Antibody Fv variants against a PilZ domain-containing protein

A single tryptophan stands out in the binding site on this PilZ domain-containing protein, where it sits on one of several strands flanked by loops and helical residues. The binder is an antibody Fv of 225 residues. Every structure and outcome described here is a computed prediction, and none rests on a binding measurement.

Target sequence: MERRQNDRVTAHYDAEVRYRSGQKLKLPVLDISLGGCMVDARSWAIRPGEDLFIKLPGLASRPAKVVWIEDRKAGIAFEELLYEPTLEHLSRLAA

Starting design: VH: EVTLKESGPALVKPTQTLTLTCTFSGFTLLYALERIGWIRQPPGKALEWLANINNNDKKKYNPSLKNRLTISKDTSKNQVVLTMTNMDPVDTATYYCARLVLSFYAVWGQGTMVTVSS VL: DIQMTQSPSSLSASVGDRVTITCLASEDISYMLAWYQQKPGKAPKLLIYAASNLLSGVPSRFSGSGSGTDYTLTISSLQPEDFATYYCQQSSLRSSTFGGGTKVEIK

This is the structural model for those sequences.
Amino acid sequence: MERRQNDRVTAHYDAEVRYRSGQKLKLPVLDISLGGCMVDARSWAIRPGEDLFIKLPGLASRPAKVVWIEDRKAGIAFEELLYEPTLEHLSRLAA
Amino acid sequence: EVTLKESGPALVKPTQTLTLTCTFSGFTLLYALERIGWIRQPPGKALEWLANINNNDKKKYNPSLKNRLTISKDTSKNQVVLTMTNMDPVDTATYYCARLVLSFYAVWGQGTMVTVSS
Amino acid sequence: DIQMTQSPSSLSASVGDRVTITCLASEDISYMLAWYQQKPGKAPKLLIYAASNLLSGVPSRFSGSGSGTDYTLTISSLQPEDFATYYCQQSSLRSSTFGGGTKVEIK
Repeated sequence: MERRQNDRVTAHYDAEVRYRSGQKLKLPVLDISLGGCMVDARSWAIRPGEDLFIKLPGLASRPAKVVWIEDRKAGIAFEELLYEPTLEHLSRLAA
Repeated sequence: EVTLKESGPALVKPTQTLTLTCTFSGFTLLYALERIGWIRQPPGKALEWLANINNNDKKKYNPSLKNRLTISKDTSKNQVVLTMTNMDPVDTATYYCARLVLSFYAVWGQGTMVTVSS
Repeated sequence: DIQMTQSPSSLSASVGDRVTITCLASEDISYMLAWYQQKPGKAPKLLIYAASNLLSGVPSRFSGSGSGTDYTLTISSLQPEDFATYYCQQSSLRSSTFGGGTKVEIK
């Protein structure tokens, strides 16, 4: 398991995840990159390959895919990369 | 614009240590899910991953080369450094650095050719 | 570590042909697979990530599919600029591994 050393950069905020059925969940974001994020999935029955929509604070809902699940965390790949300024904005949010 | 550039010697003698520097601009290495990695390619051969490092100094190495490689970073200079010991003519290759975003190398440097010869 | 077996190692094709390249992982890599295009003398370029997501600016004739251990890159109608070497790449939490490459040549 990869150790986190820079908690001051990791903002604690929620992502709103929506299935195509319309069901919604809020999941804590544990980490982020241009290509996707890692969320806390402890209470989430999810499988890799699930297509969904993800809404990050201040952004429009965007299509995404669950690409892995490990140790009750889920990796979610955005269908399109974020722009750098968008990523910088998200990194500054406080929970 | 995100860019990466490799720098270091073009010629190294056998047994010497290679030190390569990747200088990047247009982003900083702030997120644990992002890494800077090194990949090499001998002339006419396949790509071979060497190592990568994230902002928290978590390092991953190609197991077949692990004892010869050291990767490090200087975040104040936007630099990642690869050191490879005991160079041999078979290590002649183009060396690339690249930005890993969610485990995929999205942006690559142009590469630098390193020749290992007497 | 995870081995990536890419096939074929080379192929000859004509403009307009449908081209299929496969990549087999030695274990389940759960959609964590990318495809790269490399032209002679140039750095590799990311085409597809997360098995099927086309990077912005990549032509729609490229598609990726697969799951588990088996992944495929398809070029639906080969164009002159598509003659290149293609690499798959897995990323696990432990390592990054590239396939051996597939050289696509003019027939």

Binder residues carry the prefix HC (heavy chain) or LC (light chain), and residues without a prefix belong to the target. Numbering is sequential along each chain and follows no antibody scheme. Each variant is made from and compared with the parent, the best design up to that point.

In the starting design, CDR-H1 lies against target Asp31 to Leu34 and the helix bearing Leu87 and Ser91, while CDR-H3 meets Leu34, Gly35, Ala77 and Glu84. The light chain covers Val67, Trp68 and the stretch from Phe78 to Leu81.

The first variant carries HC N55Y, replacing a CDR-H2 asparagine that has no steady target contact. With this substitution in place, the binder is predicted to underperform the parent, which is retained. The variant cannot be placed reliably on the target, so contacts offer no explanation.

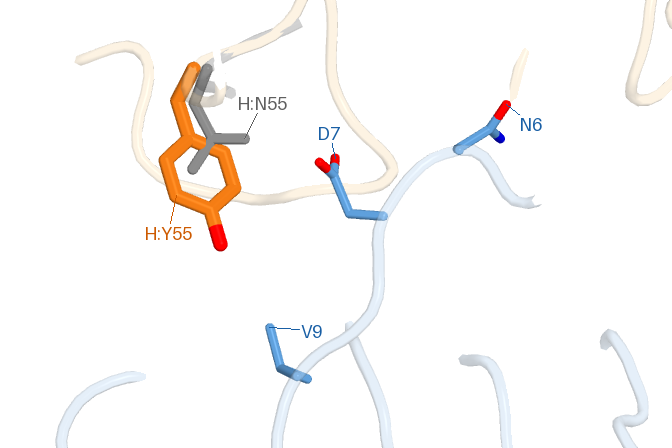
HC N55Y near target Asn6, Asp7 and Val9, with the old side chain in gray, the new one in orange and target residues in blue. Dashes in these pictures mark polar contacts in a single prediction; the discussion ignores those that don't recur across predictions.

HC L102F alters a CDR-H3 leucine that rests on Gly35 and Ala77. Per the model, it probably boosts affinity greatly, and this variant becomes the parent. The phenylalanine keeps both contacts, adds Gly36, Cys37, Val67, Gly75 and Ile76, and forms a backbone hydrogen bond to Ser33, although HC Leu33 loses its backbone bond to Asp31. Lacking side chains, the three target glycines likely leave a hollow that a broad, flat ring fills better than leucine does.

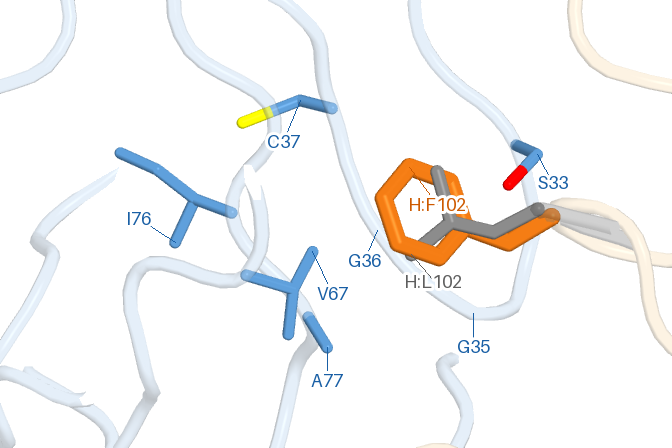
HC L102F with target Ser33, Gly35, Gly36, Cys37, Val67, Ile76 and Ala77.

The next variant combines HC V101A, LC Y31F and LC N53K. In the parent, the CDR-H3 valine touches Leu34, the CDR-L1 tyrosine covers Pro48, Gly49 and Val67, and the CDR-L2 asparagine meets Glu79 and hydrogen-bonds to the Phe78 backbone. Should the binder carry all three, its predicted affinity will fall steeply, so the parent stays. HC Ala101 only grazes Leu34, and LC Phe31 loses Val67. LC Lys53 trades the hydrogen bond for a salt bridge with Asp51 but lies close to the positive Lys65. Lost packing and charge repulsion may both contribute.

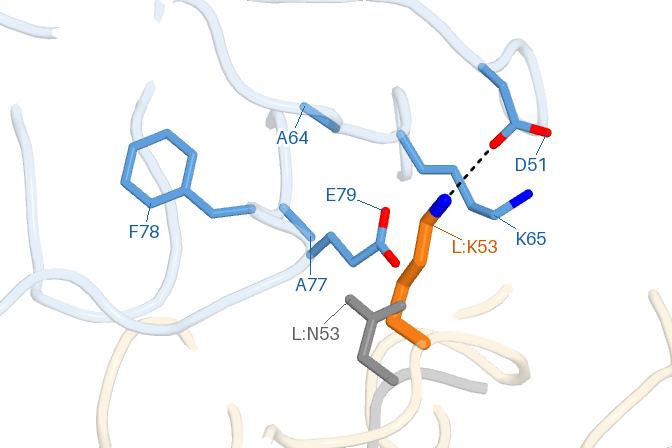
LC N53K with target Asp51, Lys65, Phe78 and Glu79.

HC N55S and LC A50L change two marginal contacts: the asparagine now brushes Arg8 and Val9, and the CDR-L2 alanine brushes Val67 and Ala77. With both in place, the modelled binder underperforms the parent, and the pair is dropped. HC Ser55 has no steady contact. LC Leu50 sits against Ala77, but LC Tyr31 loses Pro48 and Val67, and LC Met32 loses Trp68. The larger side chain may displace CDR-L1, though a cost from the serine cannot be excluded.

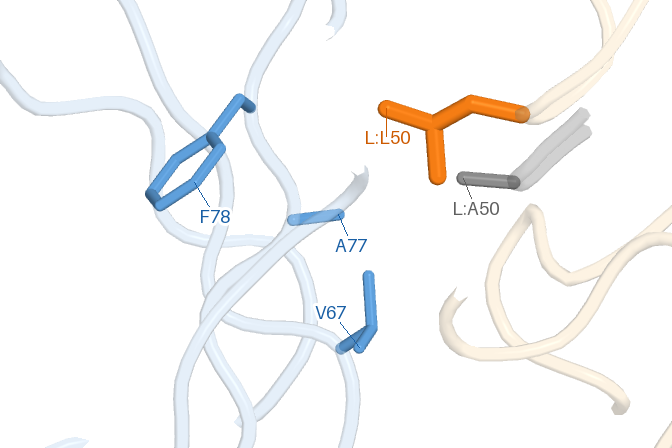
LC A50L with target Val67, Ala77 and Phe78.

HC L33K replaces a CDR-H1 leucine that lies against Asp31, Ile32 and Cys37. Per the model, the substitution probably lowers affinity, and the leucine is kept. The lysine touches only Asp31 and forms no salt bridge with it, while some light-chain contacts with Glu79 to Leu81 lapse. Despite the nearby acid, this spot appears to suit a branched hydrophobic side chain.

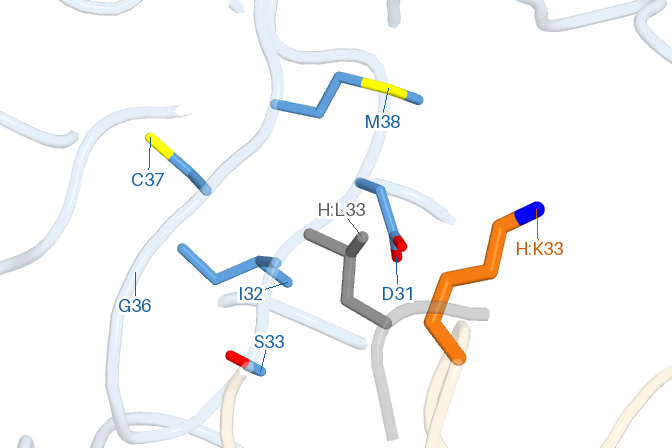
HC L33K with target Asp31, Ile32, Cys37 and Met38.

HC A32S adds a hydroxyl to a CDR-H1 alanine that only just reaches Asp31. Should the binder carry it, its computed affinity will hold roughly steady, and the parent is unchanged. The serine hydrogen-bonds to Asp31, but that bond probably does little more than replace the ones both groups would make with water.

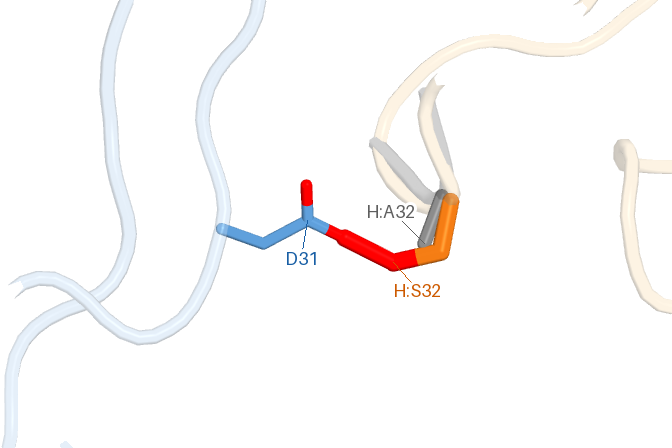
HC A32S beside target Asp31.

HC E34Q, LC Y31V and LC L93I are tested together. The CDR-H1 glutamate contacts Ser33 and hydrogen-bonds to the Leu34 backbone, the tyrosine spans Pro48, Gly49 and Val67, and the CDR-L3 leucine skims Trp68 and Glu70. With these in place, the binder is predicted to fall far short of the parent, and none is retained. HC Gln34 loses the hydrogen bond, LC Val31 keeps only Val67, and LC Ile93 meets Met1 and Arg3. The first two losses plausibly outweigh hydrogen bonds gained elsewhere, but the three effects cannot be separated.

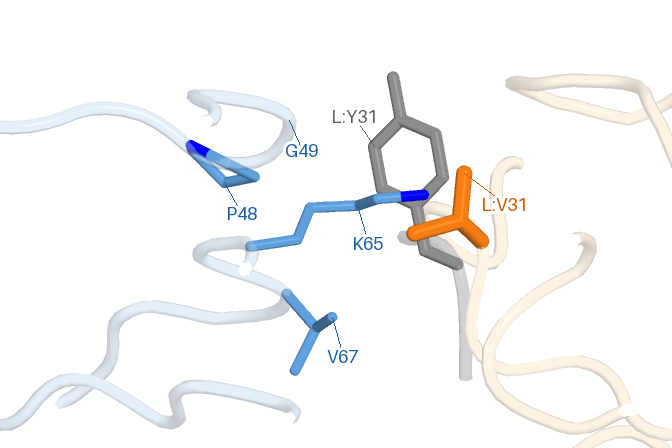
LC Y31V with target Pro48, Gly49, Lys65 and Val67.

HC Y31F removes the hydroxyl from a CDR-H1 tyrosine set among Val9, Ile32, Leu87 and Ser91, and HC K60F replaces a CDR-H2 lysine with no steady contact. Per the model, the pair probably raises affinity, and both pass into the new parent. HC Phe31 still touches Ile32, Leu87 and Ser91, while HC Phe60 finds no partner. A largely nonpolar patch may prefer a ring with no hydroxyl to bury, but no added contact explains the gain and neither substitution is isolated.

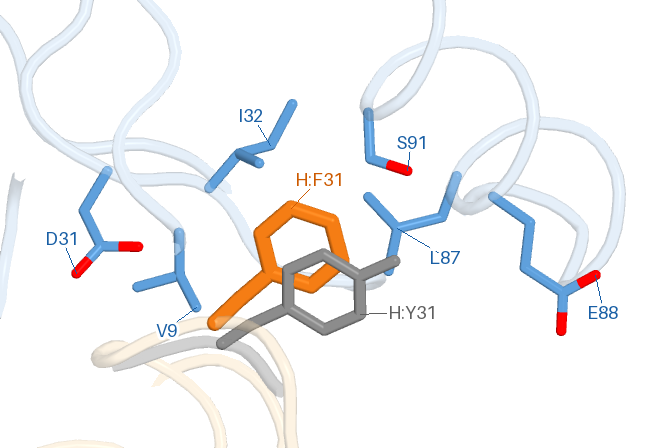
HC Y31F with target Val9, Ile32, Leu87 and Ser91.

HC E34K, LC Y49R and LC N53R introduce three positive side chains. All three original residues hydrogen-bond to the target backbone: the glutamate at Leu34, the framework tyrosine from Phe78 to Leu81, and the asparagine at Phe78. Should the binder carry this set, its expected affinity will drop sharply, so the parent stands. No reliable bound structure emerges. Disruption of those backbone bonds is a reasonable guess, based only on the parent's contacts.

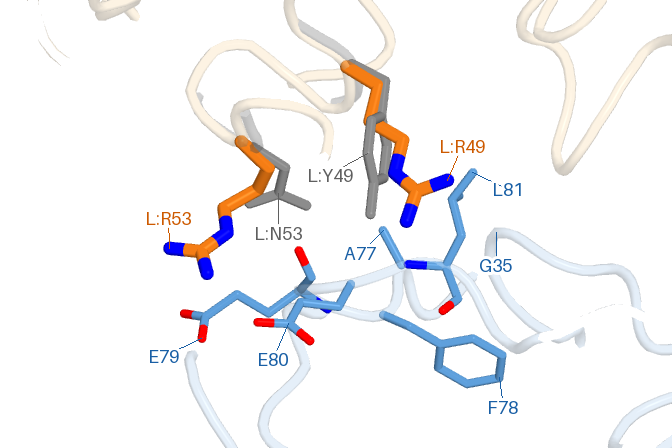
LC Y49R and LC N53R laid onto the parent's pose, with target Ala77 to Leu81.

HC N56T changes a CDR-H2 asparagine without steady contacts, and LC M32W changes a CDR-L1 methionine lying on Val67 and Trp68. With both in place, the binder trails the parent in the prediction and is set aside. HC Thr56 stays clear of the target, and LC Trp32 touches Trp68 but not Val67. The rigid indole may fit here less well than a flexible chain, although it is not tested alone.

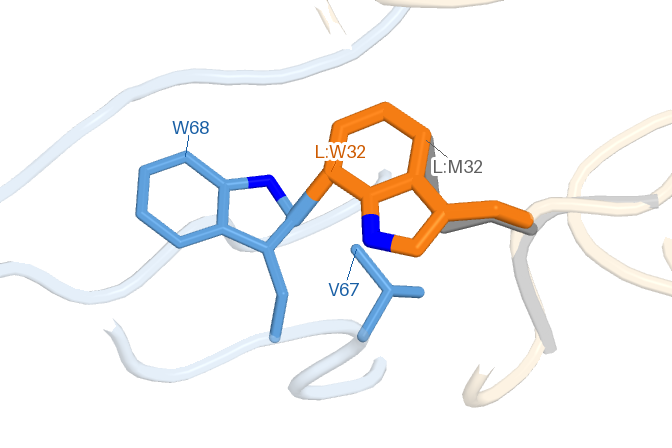
LC M32W with target Val67 and Trp68.

HC N56I alters the same asparagine, this time alongside LC Y31E at the tyrosine covering Pro48, Gly49 and Val67. Per the model, the combination probably weakens binding, and it is not carried forward. HC Ile56 reaches Arg8, and LC Glu31 exchanges the ring's contacts for a salt bridge with Lys65. LC Ser30 also loses its bond to the Val67 backbone, and HC Phe102 loses Cys37. One ion pair seems a poor replacement for the tyrosine's packing.

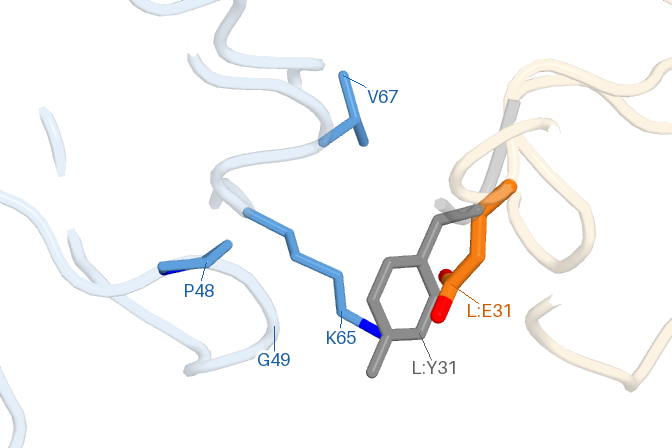
LC Y31E with target Pro48, Gly49, Lys65 and Val67.

LC N53I, on its own, replaces the asparagine that touches Glu79 and bonds to the Phe78 backbone. Should the binder carry it, its predicted affinity will rise, making this variant the parent. The isoleucine gives up the hydrogen bond and lies against Lys65 and Glu79, probably on the nonpolar stems of their side chains. HC Phe27 gains Glu84 and HC Leu30 gains Glu88 and Ser91, while LC Tyr49 loses two backbone bonds, so a small shift of the whole Fv may also contribute.

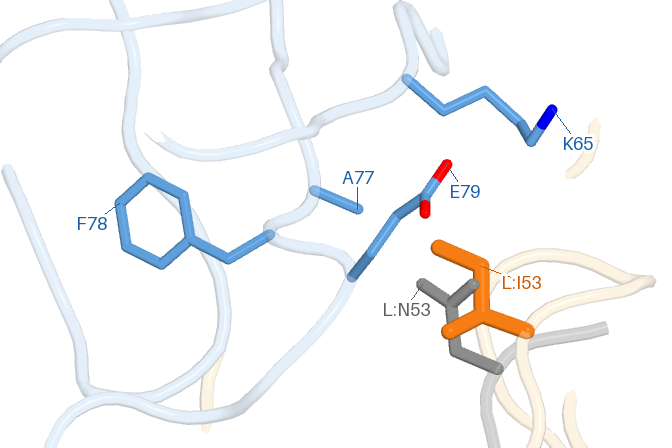
LC N53I with target Lys65, Ala77, Phe78 and Glu79.

HC A32G trims the CDR-H1 alanine, whose backbone now hydrogen-bonds to Asp31. With glycine in place, the modelled binder about matches the parent, which is kept. The bond persists, and HC Glu34 picks up Leu87. As with serine, the small side chain at this position appears to matter little.

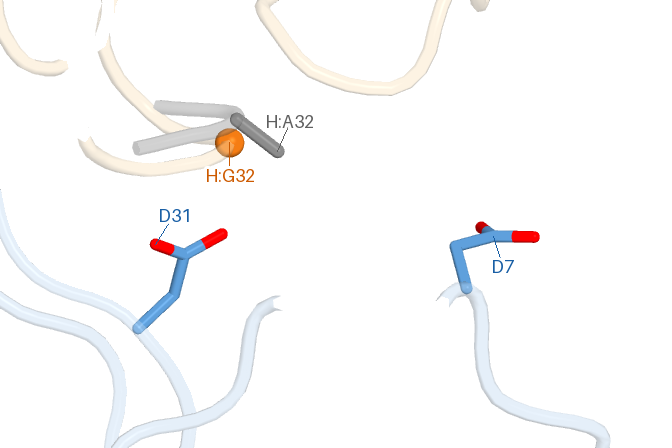
HC A32G with target Asp7 and Asp31.

HC K58E reverses the charge of a CDR-H2 lysine that leans on Asn6. Per the model, it probably does not alter affinity, and the lysine stays. The glutamate has no steady partner, which suggests that the Asn6 contact is worth little.

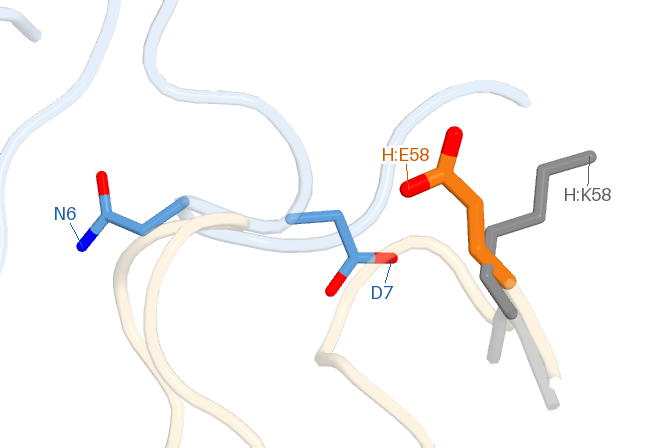
HC K58E near target Asn6 and Asp7.

Another variant joins HC E34D, HC F60V and LC S30R. The glutamate and the CDR-L1 serine bond to the backbones of Leu34 and Val67, respectively, and the phenylalanine has no steady contact. Should the binder carry all three, its computed affinity will fall, so the parent is retained. HC Asp34 merely grazes Leu87, and HC Val60 remains unengaged. LC Arg30 gains Trp68 and a salt bridge with Glu70, but both backbone bonds are gone. Their loss is a likely cause, with aspartate perhaps too short to reach Leu34.

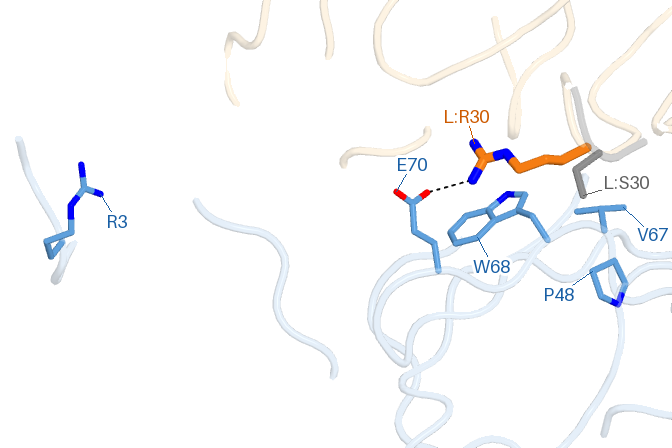
LC S30R with target Val67, Trp68 and Glu70.

HC K58S and HC F102I replace the lysine on Asn6 and the ring in the glycine-lined hollow. With the pair in place, the binder is predicted to underperform the parent by a wide margin and is discarded. HC Ser58 scarcely reaches Gln5. HC Ile102 holds only Gly36 and Gly75 and lacks the Ser33 bond, and CDR-H1 loses contacts with the target helix. Since the lysine was replaced earlier at no evident cost, an underfilled hollow is the likelier reason.

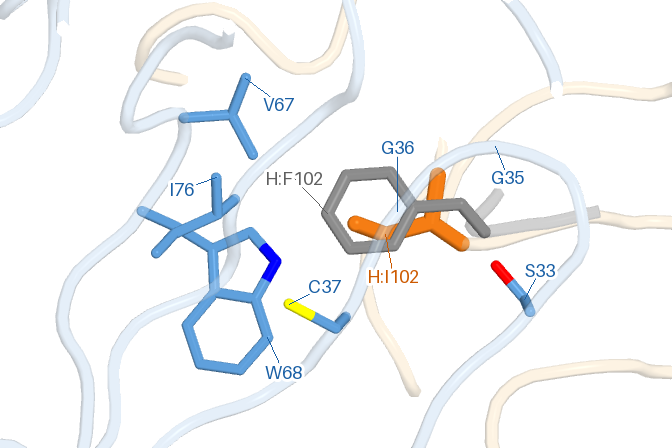
HC F102I with target Ser33, Gly35, Gly36, Val67 and Ile76.

HC F60Y adds a hydroxyl to the CDR-H2 phenylalanine, which has no steady target partner. Per the model, affinity probably stays about the same, and the parent remains. The tyrosine is equally unengaged, as expected of a position outside the interface, and a new contact between HC Leu30 and Leu87 brings no clear benefit.

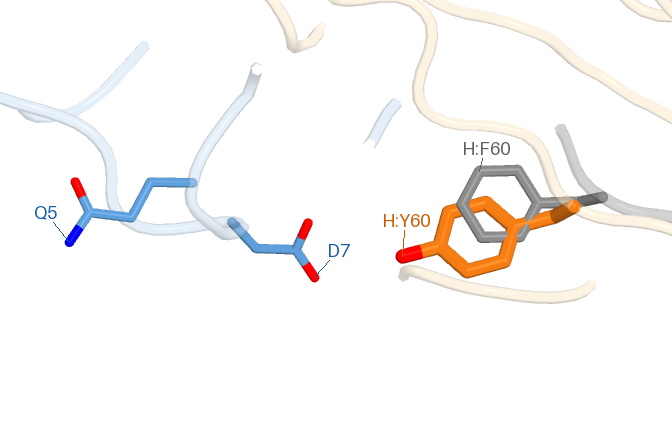
HC F60Y with target Gln5 and Asp7.

HC A32G returns together with HC A106L and LC M32R. The first alanine bonds to Asp31 through its backbone, the second, in CDR-H3, has no steady contact, and the methionine lies on Val67 and Trp68. Should the binder carry these three, its predicted affinity will rise, and they are adopted. HC Gly32 keeps its bond, HC Leu106 reaches Leu81, and LC Arg32 lies against Trp68 while forming a salt bridge with Glu70. HC Phe104 also gains Gly35, and LC Ser30 gains Trp68. Because the glycine alone is neutral, the gain probably comes from the leucine, the arginine or both.

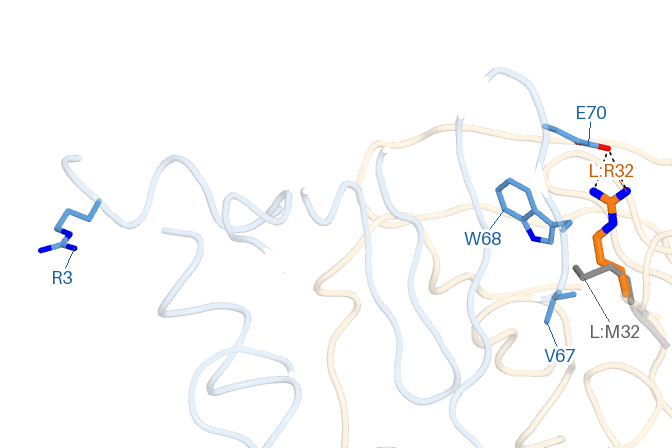
LC M32R with target Arg3, Val67, Trp68 and Glu70.

This last variant is the best of the series. It ranks far above the starting design, with a confidently predicted interface, and carries HC Y31F, HC A32G, HC K60F, HC L102F, HC A106L, LC M32R and LC N53I.

Final design: VH: EVTLKESGPALVKPTQTLTLTCTFSGFTLLFGLERIGWIRQPPGKALEWLANINNNDKKFYNPSLKNRLTISKDTSKNQVVLTMTNMDPVDTATYYCARLVFSFYLVWGQGTMVTVSS VL: DIQMTQSPSSLSASVGDRVTITCLASEDISYRLAWYQQKPGKAPKLLIYAASILLSGVPSRFSGSGSGTDYTLTISSLQPEDFATYYCQQSSLRSSTFGGGTKVEIK

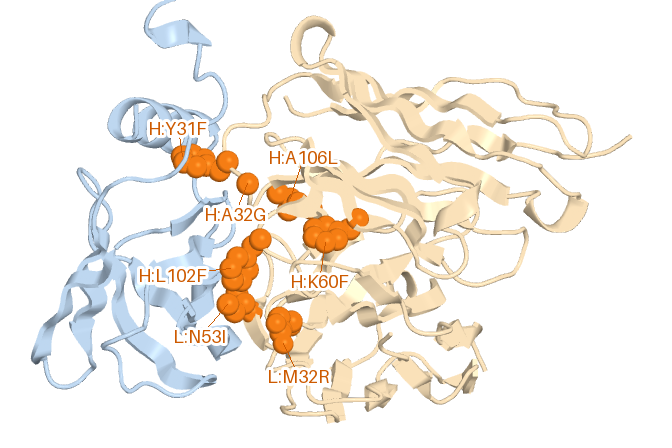
The whole final complex, with the target in pale blue, the binder in pale orange and the side chains that differ from the start as orange spheres.

Against this target, the predictions most clearly favor a flat aromatic ring at HC position 102, over Gly35, Gly36 and Gly75, in preference to leucine or isoleucine. Single substitutions also support branched hydrophobic residues at two other places: HC Leu33 against Ile32 and Cys37, and LC Ile53 against Lys65 and Glu79. Less direct evidence, from combined substitutions, favors HC Phe31 against Ile32 and Leu87, HC Val101 on Leu34, HC Leu106 on Leu81, LC Tyr31 over Pro48 and Gly49, and LC Arg32 beside Trp68 and Glu70.

The predictions likewise favor keeping HC Glu34, LC Ser30 and LC Tyr49, which hydrogen-bond to the target backbone, although each is changed only in combination. They argue against trading such bonds or broad packing for a salt bridge, and against tyrosine at HC position 55. More tentatively, they disfavor positive charge at LC position 53, leucine at LC position 50 and tryptophan at LC position 32. Exchanging small residues at HC position 32, reversing the charge at HC position 58 or swapping phenylalanine for tyrosine at HC position 60 is expected to change little.